Designing an antibody Fv against ClpS

How can an antibody grip a surface where acidic and basic side chains sit beside aromatic rings and exposed backbone? That is the problem posed by this site on the ATP-dependent Clp protease adapter protein ClpS from Rhodoplanes, a patch formed by helices and their adjoining loops.

Target sequence: MSQPLLRPRVATRPKTQRPPLHKVILLNDDYTPREFVVEVLKAVFRMNESQALAVMMTAHRKNACVVAVFARDVAETKATEATELGKANGFPLFFTTEPET

Starting Fv: VH: QVQLQESGPGLVKPSETLSLTCTVSGYSMDRLLFWGWIRQPPGKGLEWIGSIFTSGSTYYNPSLKTRVTISVDTSKNQFSLKLSSVTAADTAVYYCARIPGGRVDFSEEELELLFIWGQGTMVTVSS VL: QSALTQPPSASGSPGQSVTISCTGTSSEIGDNRYVSWYQQHPGKAPKLMIYEVSKRLSGVPDRFSGSKSGNTASLTVSGLQAEDEADYYCSSLLDDLSLVFGGGTKLTVL

Structure prediction before any mutation:
């Protein structure tokens, strides 16, 4: 039984990879008041009222809307924060994430 | 342990401004929550006055909105009510409360903390 | 349109059932999930009993139940007890975030 000897290797060429980006997606629901959705988009995603209204209306019309794109950790944090604000106010508001293609 | 407590003058002269503060203890106002003022004239029902999100966005009863200002000061864990040009019809017990929309998957302890009203403060408008 | 319609009073004997109605529009009740019921004893702040039409807050006895049919929500109190004597208010949260209360029902236990 023999053990491979350590052999010198030049480390693989350094490669700076940006973390994969992730979409934050607002899902439509029939119960969260429109104005509450707007408030969450303004508070968590720093939208102005016009931007927030457009996102809310798109989610209503198409059942979902991409809200923003961030690195994975930030996207997950923001989606969780926004979803938890809905829960704290008793609404089924839901934001999810997925990789950007 | 979350408590809401109203404070302010119990007697206000006609035509002056009624001013109340609600102090929230046992819970930090660093989350986007919906806080409100409700009043009840003696022997009568509940009337919603208005509400404020922690962010500062306000919503008012249309019948009162020309006379009402609600504000929030998160650094003091407080929100407030000003009702201008008062008359005897504004005599009531004034409550502050957390305004819930409904319920989704909260724990029992979280729900009980969040479905609270202050004990109320009587404000009399008298000349 | 600033109040949901409730009967001004209701009564029953101990052990009986009493139902209190709350009627509004479709936007206030029929198509609205955010209908709640509050109990208020004299000199006290209102206390939430039922939310989302039919869900009891923890600690509320199961003899209190909520339901809805069409544009009318109902609070039923079965097995009526002396301590149930109170005022009862329904409320709904509208899509524009306005809060609407019913006029209140004084429940008397005979």
């Amino acid at each position: 039984m023999s053990q491979p000897l350590l052999r010198p290797r030049v480390a693989t060429r350094p490669k700076t990879q940006r973390p994969p980006l992730h979409k934050v997606i607002l899902l439509n629901d029939d119960y969260t008041p429109r104005e509450f959705v707007v408030e969450v988009l303004k508070a968590v995603f720093r939208m102005n009222e016009s931007q927030a209204l457009a996102v809310m209306m798109t989610a209503h019309r198409k059942n979902a809307c991409v809200v923003a794109v961030f690195a994975r950790d930030v996207a997950e944090t923001k989606a969780t924060e926004a979803t938890e604000l809905g829960k704290a106010n008793g609404f089924p508001l839901f934001f999810t994430t997925e990789p950007e293609t | 342990q979350v408590q809401l407590q109203e404070s302010g003058p119990g007697l206000v002269k006609p035509s002056e401004t009624l001013s109340l503060t609600c102090t929230v203890s046992g819970y930090s106002m660093d989350r986007l929550l919906f806080w409100g003022w409700i009043r009840q004239p003696p022997g009568k029902g509940l009337e919603w006055i208005g509400s404020i999100f922690t962010s500062g966005s306000t919503y008012y009863n249309p019948s009162l909105k020309t006379r009402v200002t609600i504000s929030v000061d998160t650094s003091k864990n407080q929100f407030s009510l000003k009702l201008s040009s008062v008359t005897a019809a504004d005599t009531a017990v004034y409550y502050c409360a957390r305004i819930p929309g409904g319920r989704v998957d909260f724990s029992e302890e979280e729900l009980e903390l969040l479905f609270i009203w202050g004990q109320g403060t009587m404000v009399t408008v008298s000349s | 349109q600033s109040a949901l319609t409730q009967p001004p009073s209701a009564s029953g004997s101990p052990g009986q059932s009493v139902t209190i109605s709350c009627t509004g529009t479709s936007s206030e009740i029929g198509d609205n999930r955010y209908v709640s019921w509050y109990q208020q004893h004299p000199g006290k702040a209102p206390k939430l009993m039922i939310y989302e039409v039919s869900k009891r807050l923890s600690g509320v006895p199961d003899r209190f139940s909520g339901s809805k049919s069409g544009n009318t929500a109902s609070l039923t109190v079965s097995g009526l007890q002396a301590e149930d004597e109170a005022d009862y208010y329904c409320s709904s949260l509208l899509d524009d975030l306005s809060l609407v209360f019913g006029g209140g029902t004084k429940l008397t236990v005979l």

All structures and binding changes here are computed predictions, and none has been checked by measurement. Binder residues carry the label VH or VL and are numbered sequentially along each chain, while unlabelled residues belong to the target. Each variant is made from, and compared with, the best design so far, called the template.

Problem: What does VH V104F + VL R33I do to the starting design?

Solution: It is expected to hurt greatly. In the template, VH V104 in CDR-H3 only grazes K87 and G90, while VL R33 in CDR-L1 rests against Y31. The variant cannot be placed reliably on the target, so contacts cannot show whether added bulk or lost charge matters.

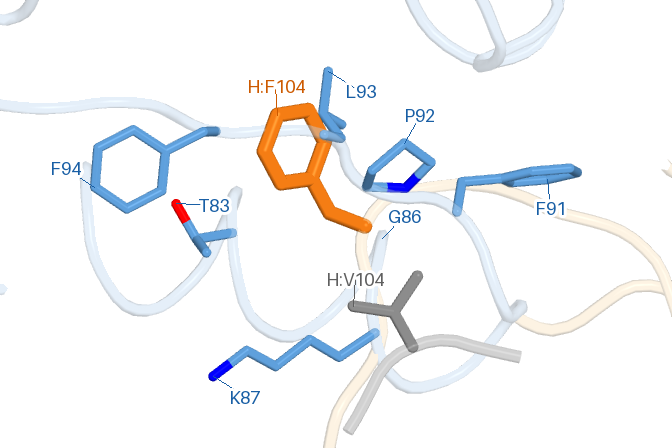
VH V104F laid onto the earlier pose, with the old side chain gray, the new one orange and target residues, including K87, F91 and P92, blue. Dashes in these pictures mark polar contacts in a single prediction; the text counts only contacts that most of the models share.

Problem: How does VL Y34W + VL D96Y fare?

Solution: It is far inferior by the score. VL Y34 originally lies against the aromatic residues Y31 and F91, and VL D96 brushes E35. Larger rings may not fit here, but no dependable pose emerges to support that idea.

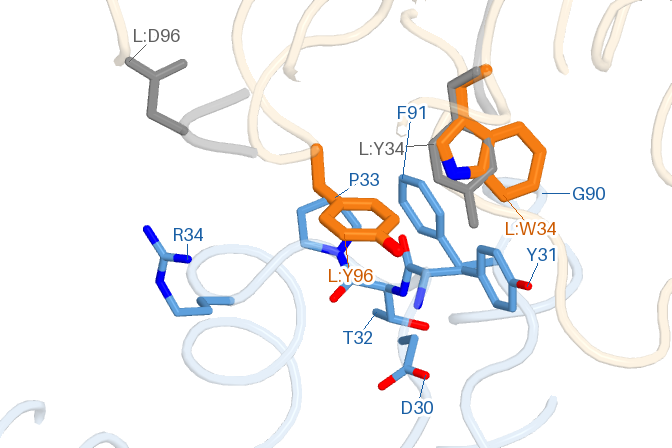
VL Y34W + VL D96Y laid onto the earlier pose, near Y31, P33 and F91.

Problem: What follows from VH G102P + VL D95R?

Solution: The predicted effect is negative. VH G102 makes a backbone hydrogen bond with G90, and VL D95 lightly touches P33, R34 and E35. Proline restricts the backbone and lacks an amide hydrogen, so it could disturb that bond, though the variant's placement is too uncertain to tell.

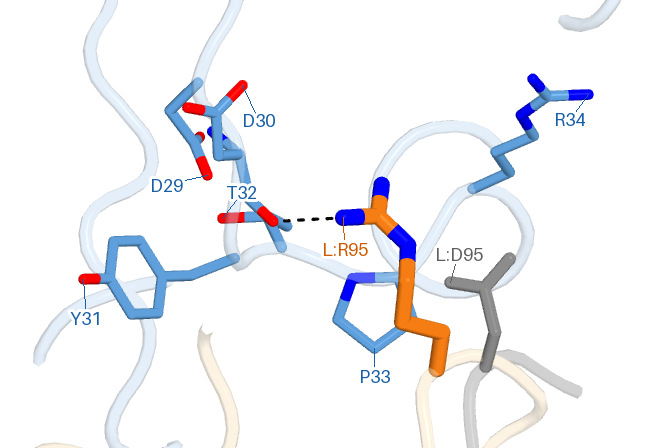
VL D95R with the target stretch from D29 to R34.

Problem: Does VH R31S, in CDR-H1, make a difference?

Solution: It is predicted to boost binding and becomes the template. The arginine only skims L85, and serine has no lasting contact, so the benefit may be indirect. Elsewhere, VH Y59 replaces VH S55 as a hydrogen-bond partner of E39, and VL N32 settles against D30. VL R33 trades packing on Y31 for a bond to its backbone, while VL Y34 leaves F91.

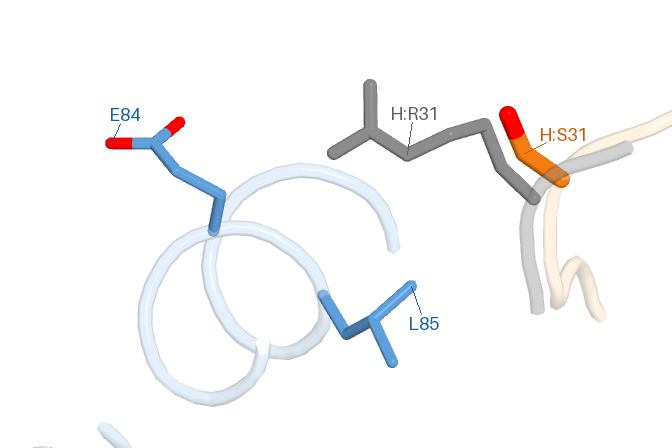
VH R31S beside E84 and L85.

Problem: What happens with VL N32S, in CDR-L1?

Solution: The predicted effect is strongly negative. Asparagine lies against D30, whereas the shorter serine holds no steady contact. VL R33 also loses its bond to the Y31 backbone. These losses seem to outweigh the packing gained by VL R33 on Y31, VL Y34 on F91 and VH F106 on G90.

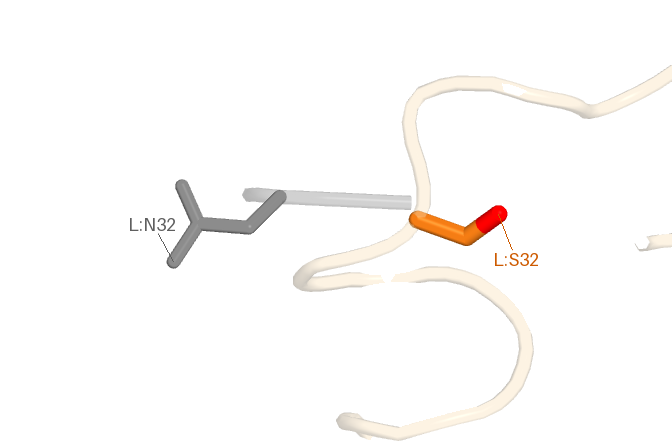
VL N32S, with the old binder laid onto the new pose and no target residue near enough to draw.

Problem: How does VH L33Y compare with the template?

Solution: It is inferior by the score. This CDR-H1 leucine barely reaches A88 and N89, while tyrosine packs against A88. The contacts do not explain the decline.

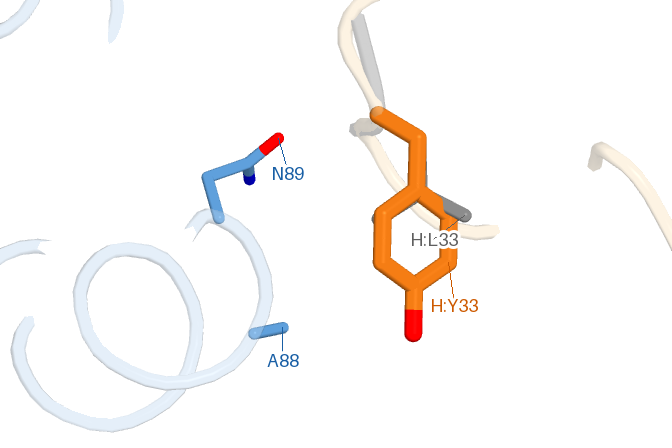
VH L33Y beside A88 and N89.

Problem: What is the effect of VL N32D?

Solution: It is predicted to diminish binding. Aspartate keeps the packing against D30 but brings a negative charge close to that acidic residue. Because the shape hardly changes, repulsion is the likely cause.

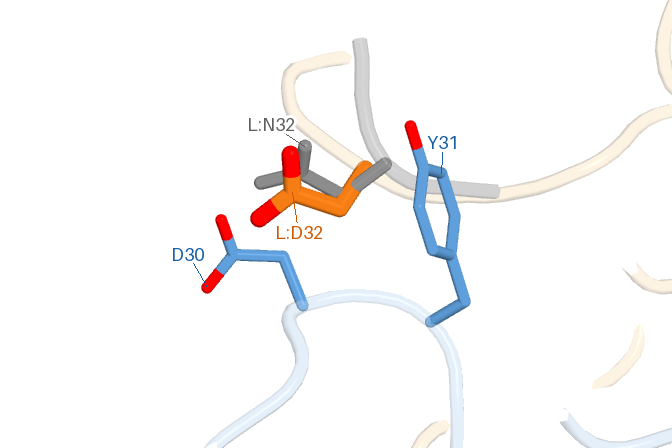
VL N32D beside D30 and Y31.

Problem: Where does VH L32V + VL D96P lead?

Solution: The pair is expected to hurt. VH L32 packs against L85 and hydrogen-bonds to N89 through its backbone, but the shorter valine scarcely meets either. VL position 96 still only grazes E35, yet its neighbour VL D95 loses backbone bonds with R34 and E35 and sits near the like charge of E35. VH S55 also replaces VH Y59 in bonding E39. Either swap could be responsible.

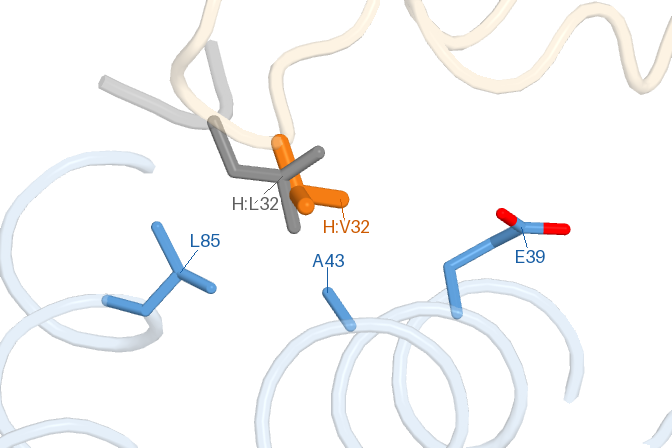
VH L32V with E39, A43 and L85.

Problem: What does VH F34H do?

Solution: Predicted binding is about unchanged. Both residues hydrogen-bond to N89 through the backbone, which plausibly makes the kind of ring unimportant.

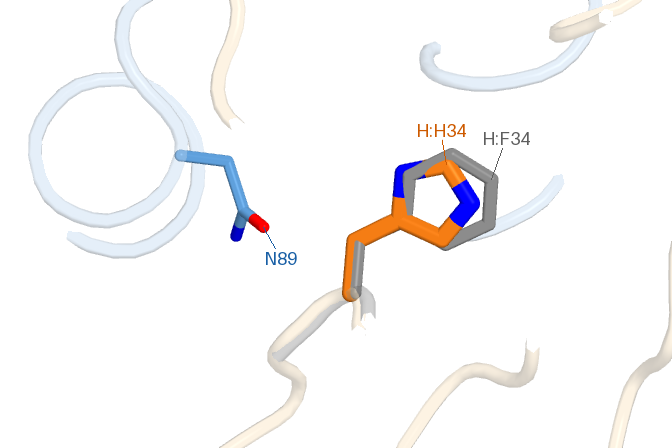
VH F34H beside N89.

Problem: How does VH R103K + VL L97I turn out?

Solution: It is predicted to diminish binding sharply. Lysine keeps the arginine's backbone bond with G90 and its contact with P92, and adds packing on Y31 and a backbone bond with F91. Isoleucine keeps the leucine's contacts with E35 and F36 but loses P33, and VL D95 loses its backbone bond with E35. Branching near the backbone may unsettle CDR-L3, although neither swap is tested alone.

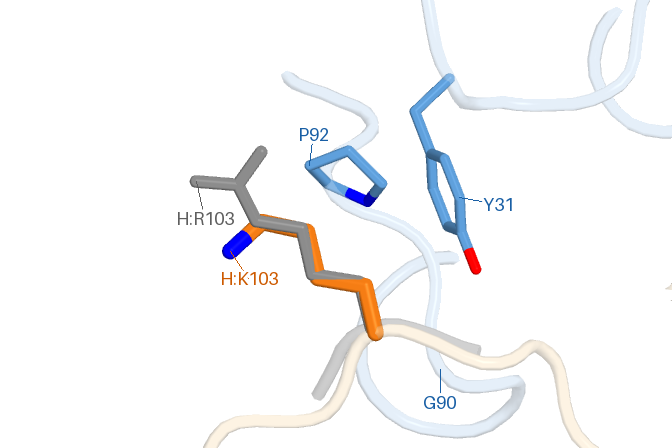
VH R103K with Y31, G90 and P92.

Problem: What comes of VH S57R + VL L97M?

Solution: The variant is inferior by the score. VH S57, in CDR-H2, hydrogen-bonds to E39. Arginine instead lies against E39 and forms salt bridges with E35 and E49, but it approaches the positive K42, and VH Y59 loses its own bond to E39. Methionine preserves the contacts with P33, E35 and F36. The lost hydrogen bonds may count for more than the new bridges, though methionine could also contribute.

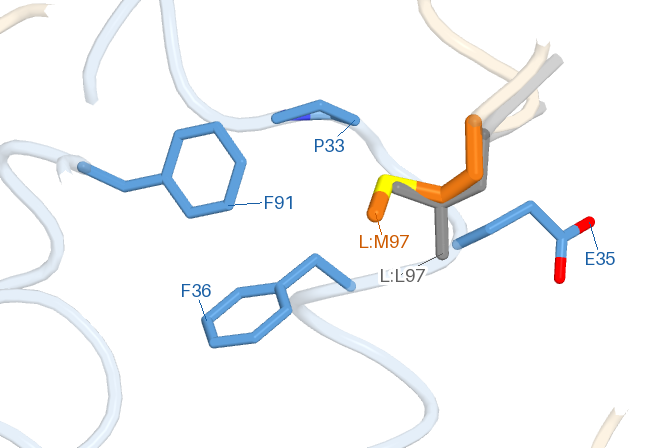
VL L97M among P33, E35, F36 and F91.

Problem: What about VH S57D + VL D96I?

Solution: The predicted effect is negative. Aspartate forms a salt bridge with K42, but replaces serine's hydrogen bond to E39 with contact between like charges. VL position 96 remains marginal, with isoleucine skimming R34 and E35. Repulsion from E39 is a reasonable suspect, though the pairing leaves this open.

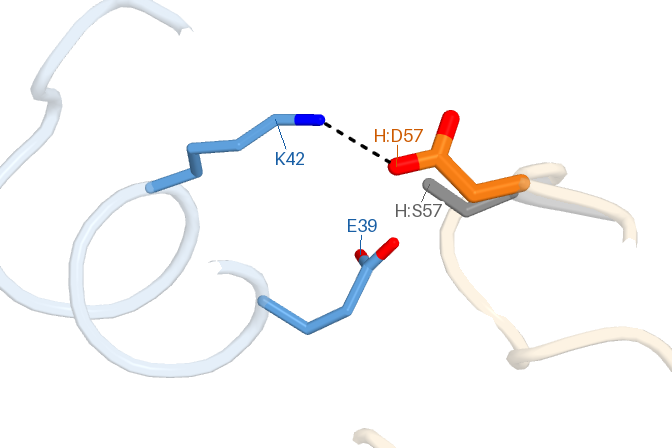
VH S57D with E39 and K42.

Problem: How does the design respond to VH R98I + VL L93I?

Solution: These swaps are expected to hurt badly. VH R98 hydrogen-bonds to the backbone of A88, which an isoleucine side chain cannot do. VL L93 rests on F91, whereas its replacement merely brushes P33. VH F34 takes over from VH F53 against F36, and the bonds from VL R33 to Y31 and VL D95 to R34 disappear. The disturbance appears to spread across both chains.

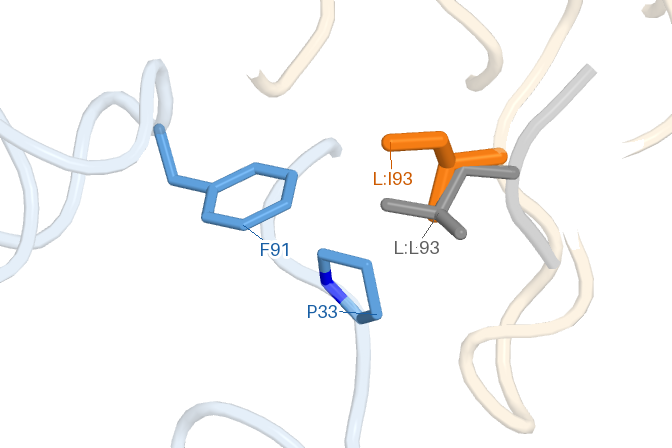
VL L93I with P33 and F91.

Problem: Does VH F106W, in CDR-H3, change the outlook?

Solution: It is about level by the score, and the template stays. Both rings lie against K87, so the extra bulk seems to add little. A new salt bridge between VH E110 and K87 brings no clear net gain.

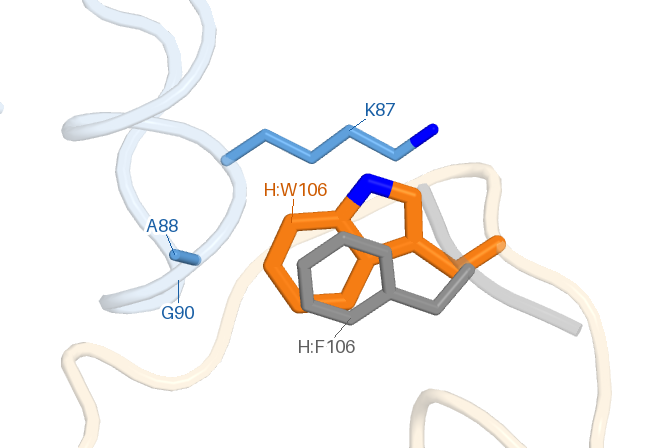
VH F106W with K87, A88 and G90.

Problem: What results from VH F34A + VH P100G?

Solution: The pair is expected to help, and both swaps enter the template. Alanine retains the backbone bond to N89. Glycine grazes N89, as proline does, and also F91, while VH S55 regains its bond to E39. Less bulk or more flexibility may let the loops settle around N89, but the credit cannot be divided.

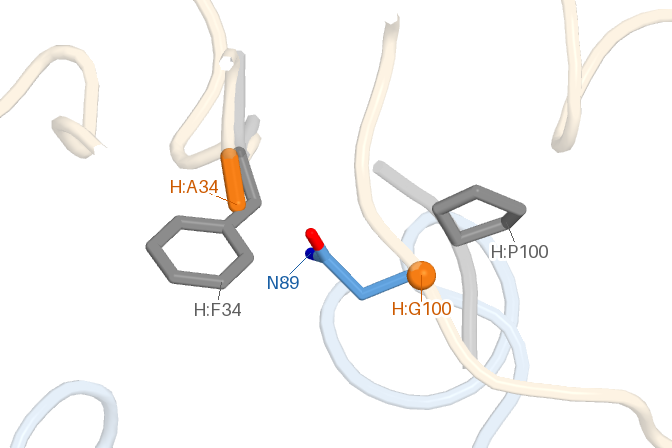
VH F34A + VH P100G beside N89.

Problem: How does VH G100T compare?

Solution: The predicted effect is roughly neutral, so glycine stays. Threonine touches N89 lightly and no longer brushes F91, and VH F106 loses contact with A88. The preceding gain therefore seems not to require glycine's particular flexibility.

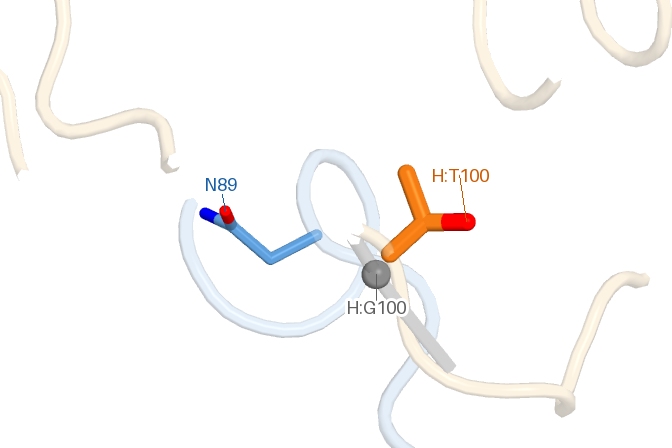
VH G100T beside N89.

Problem: What is the outcome of VH F106L + VL N32S?

Solution: The variant is superior by the score and becomes the template. Leucine keeps the phenylalanine's contact with K87 but gives up A88 and G90. Nearby, VH V104 gains packing on K87 and F91, and VH R103 hydrogen-bonds to Y31. VL S32 meets both D30 and Y31, where asparagine packs only on D30. The same serine swap is strongly unfavourable alone in an earlier template, so its effect probably depends on its surroundings, perhaps including how CDR-H3 sits.

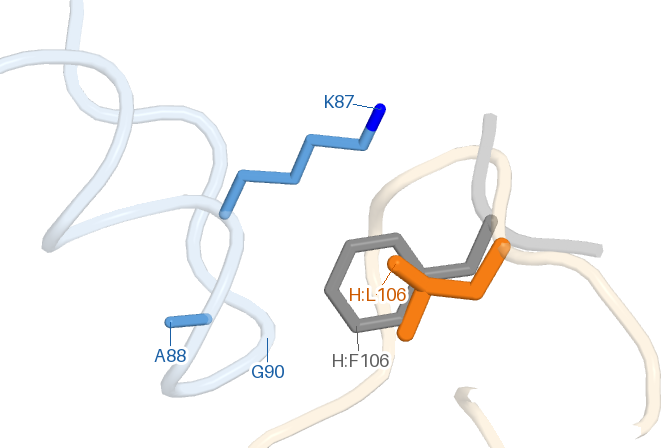
VH F106L with K87, A88 and G90.

Problem: What does VH L32H bring?

Solution: Binding is predicted to diminish greatly. Leucine nestles against E39, V40 and L85, with a backbone bond to N89. Histidine leaves that packing to lie against N89, hydrogen-bonding to it and to the A88 backbone. VH S57 and VH Y59 gain bonds to K42 and E35, respectively. The added polar contacts apparently cannot replace a nonpolar side chain between the helices.

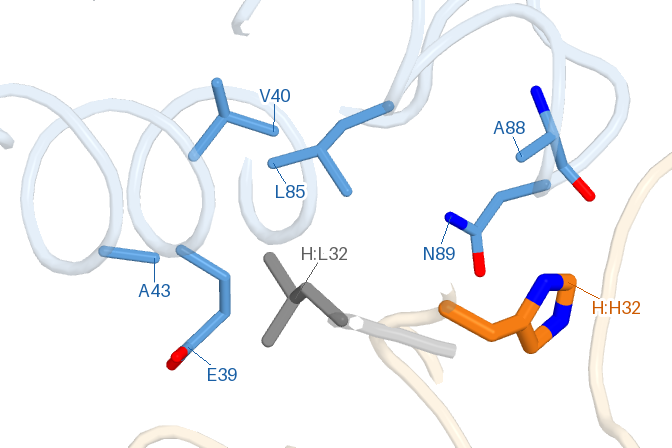
VH L32H with E39, V40, L85, A88 and N89.

The best design overall carries VH R31S + VH F34A + VH P100G + VH F106L + VL N32S. It is far superior to the start by the score, and its interface is modelled with confidence.

Final Fv: VH: QVQLQESGPGLVKPSETLSLTCTVSGYSMDSLLAWGWIRQPPGKGLEWIGSIFTSGSTYYNPSLKTRVTISVDTSKNQFSLKLSSVTAADTAVYYCARIGGGRVDLSEEELELLFIWGQGTMVTVSS VL: QSALTQPPSASGSPGQSVTISCTGTSSEIGDSRYVSWYQQHPGKAPKLMIYEVSKRLSGVPDRFSGSKSGNTASLTVSGLQAEDEADYYCSSLLDDLSLVFGGGTKLTVL

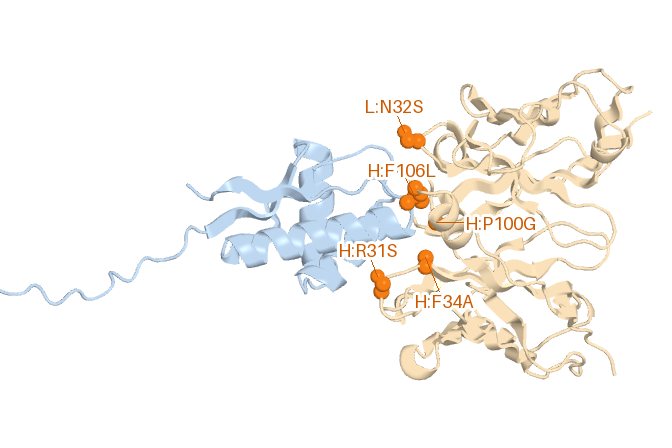
The final complex, with the target pale blue, the binder pale orange and side chains that differ from the start as orange spheres.

What does this target want from a binder? The predictions favor backbone pairing around N89 and G90, supplied by VH L32, VH A34 and VH G101 through VH R103, with the VH R98 side chain bonding to the A88 backbone. VL D95 pairs similarly with R34 and E35 and adds a salt bridge to R34. At E39, the preferred partners are the neutral hydroxyls of VH S55, VH S57 and VH Y59.

For packing, the predictions favor leucine at VH 32 between the helices, at VL 93 against F91, and at VL 97 against P33 and F36. Aromatic rings serve at VH F53, against F36, and at VL Y34, against Y31 and F91. A small side chain suits VH 31, and smaller ones at VH 34, VH 100, VH 106 and VL 32 do well in the combinations tried.

The predictions argue against an acidic residue beside D30, histidine at VH 32 and tyrosine at VH 33. Less certainly, because the swaps come in pairs, they disfavor either charge at VH 57 and valine or isoleucine in place of the packing leucines. A new salt bridge or hydrogen bond is not expected to be enough when it displaces the contacts that already fit this site.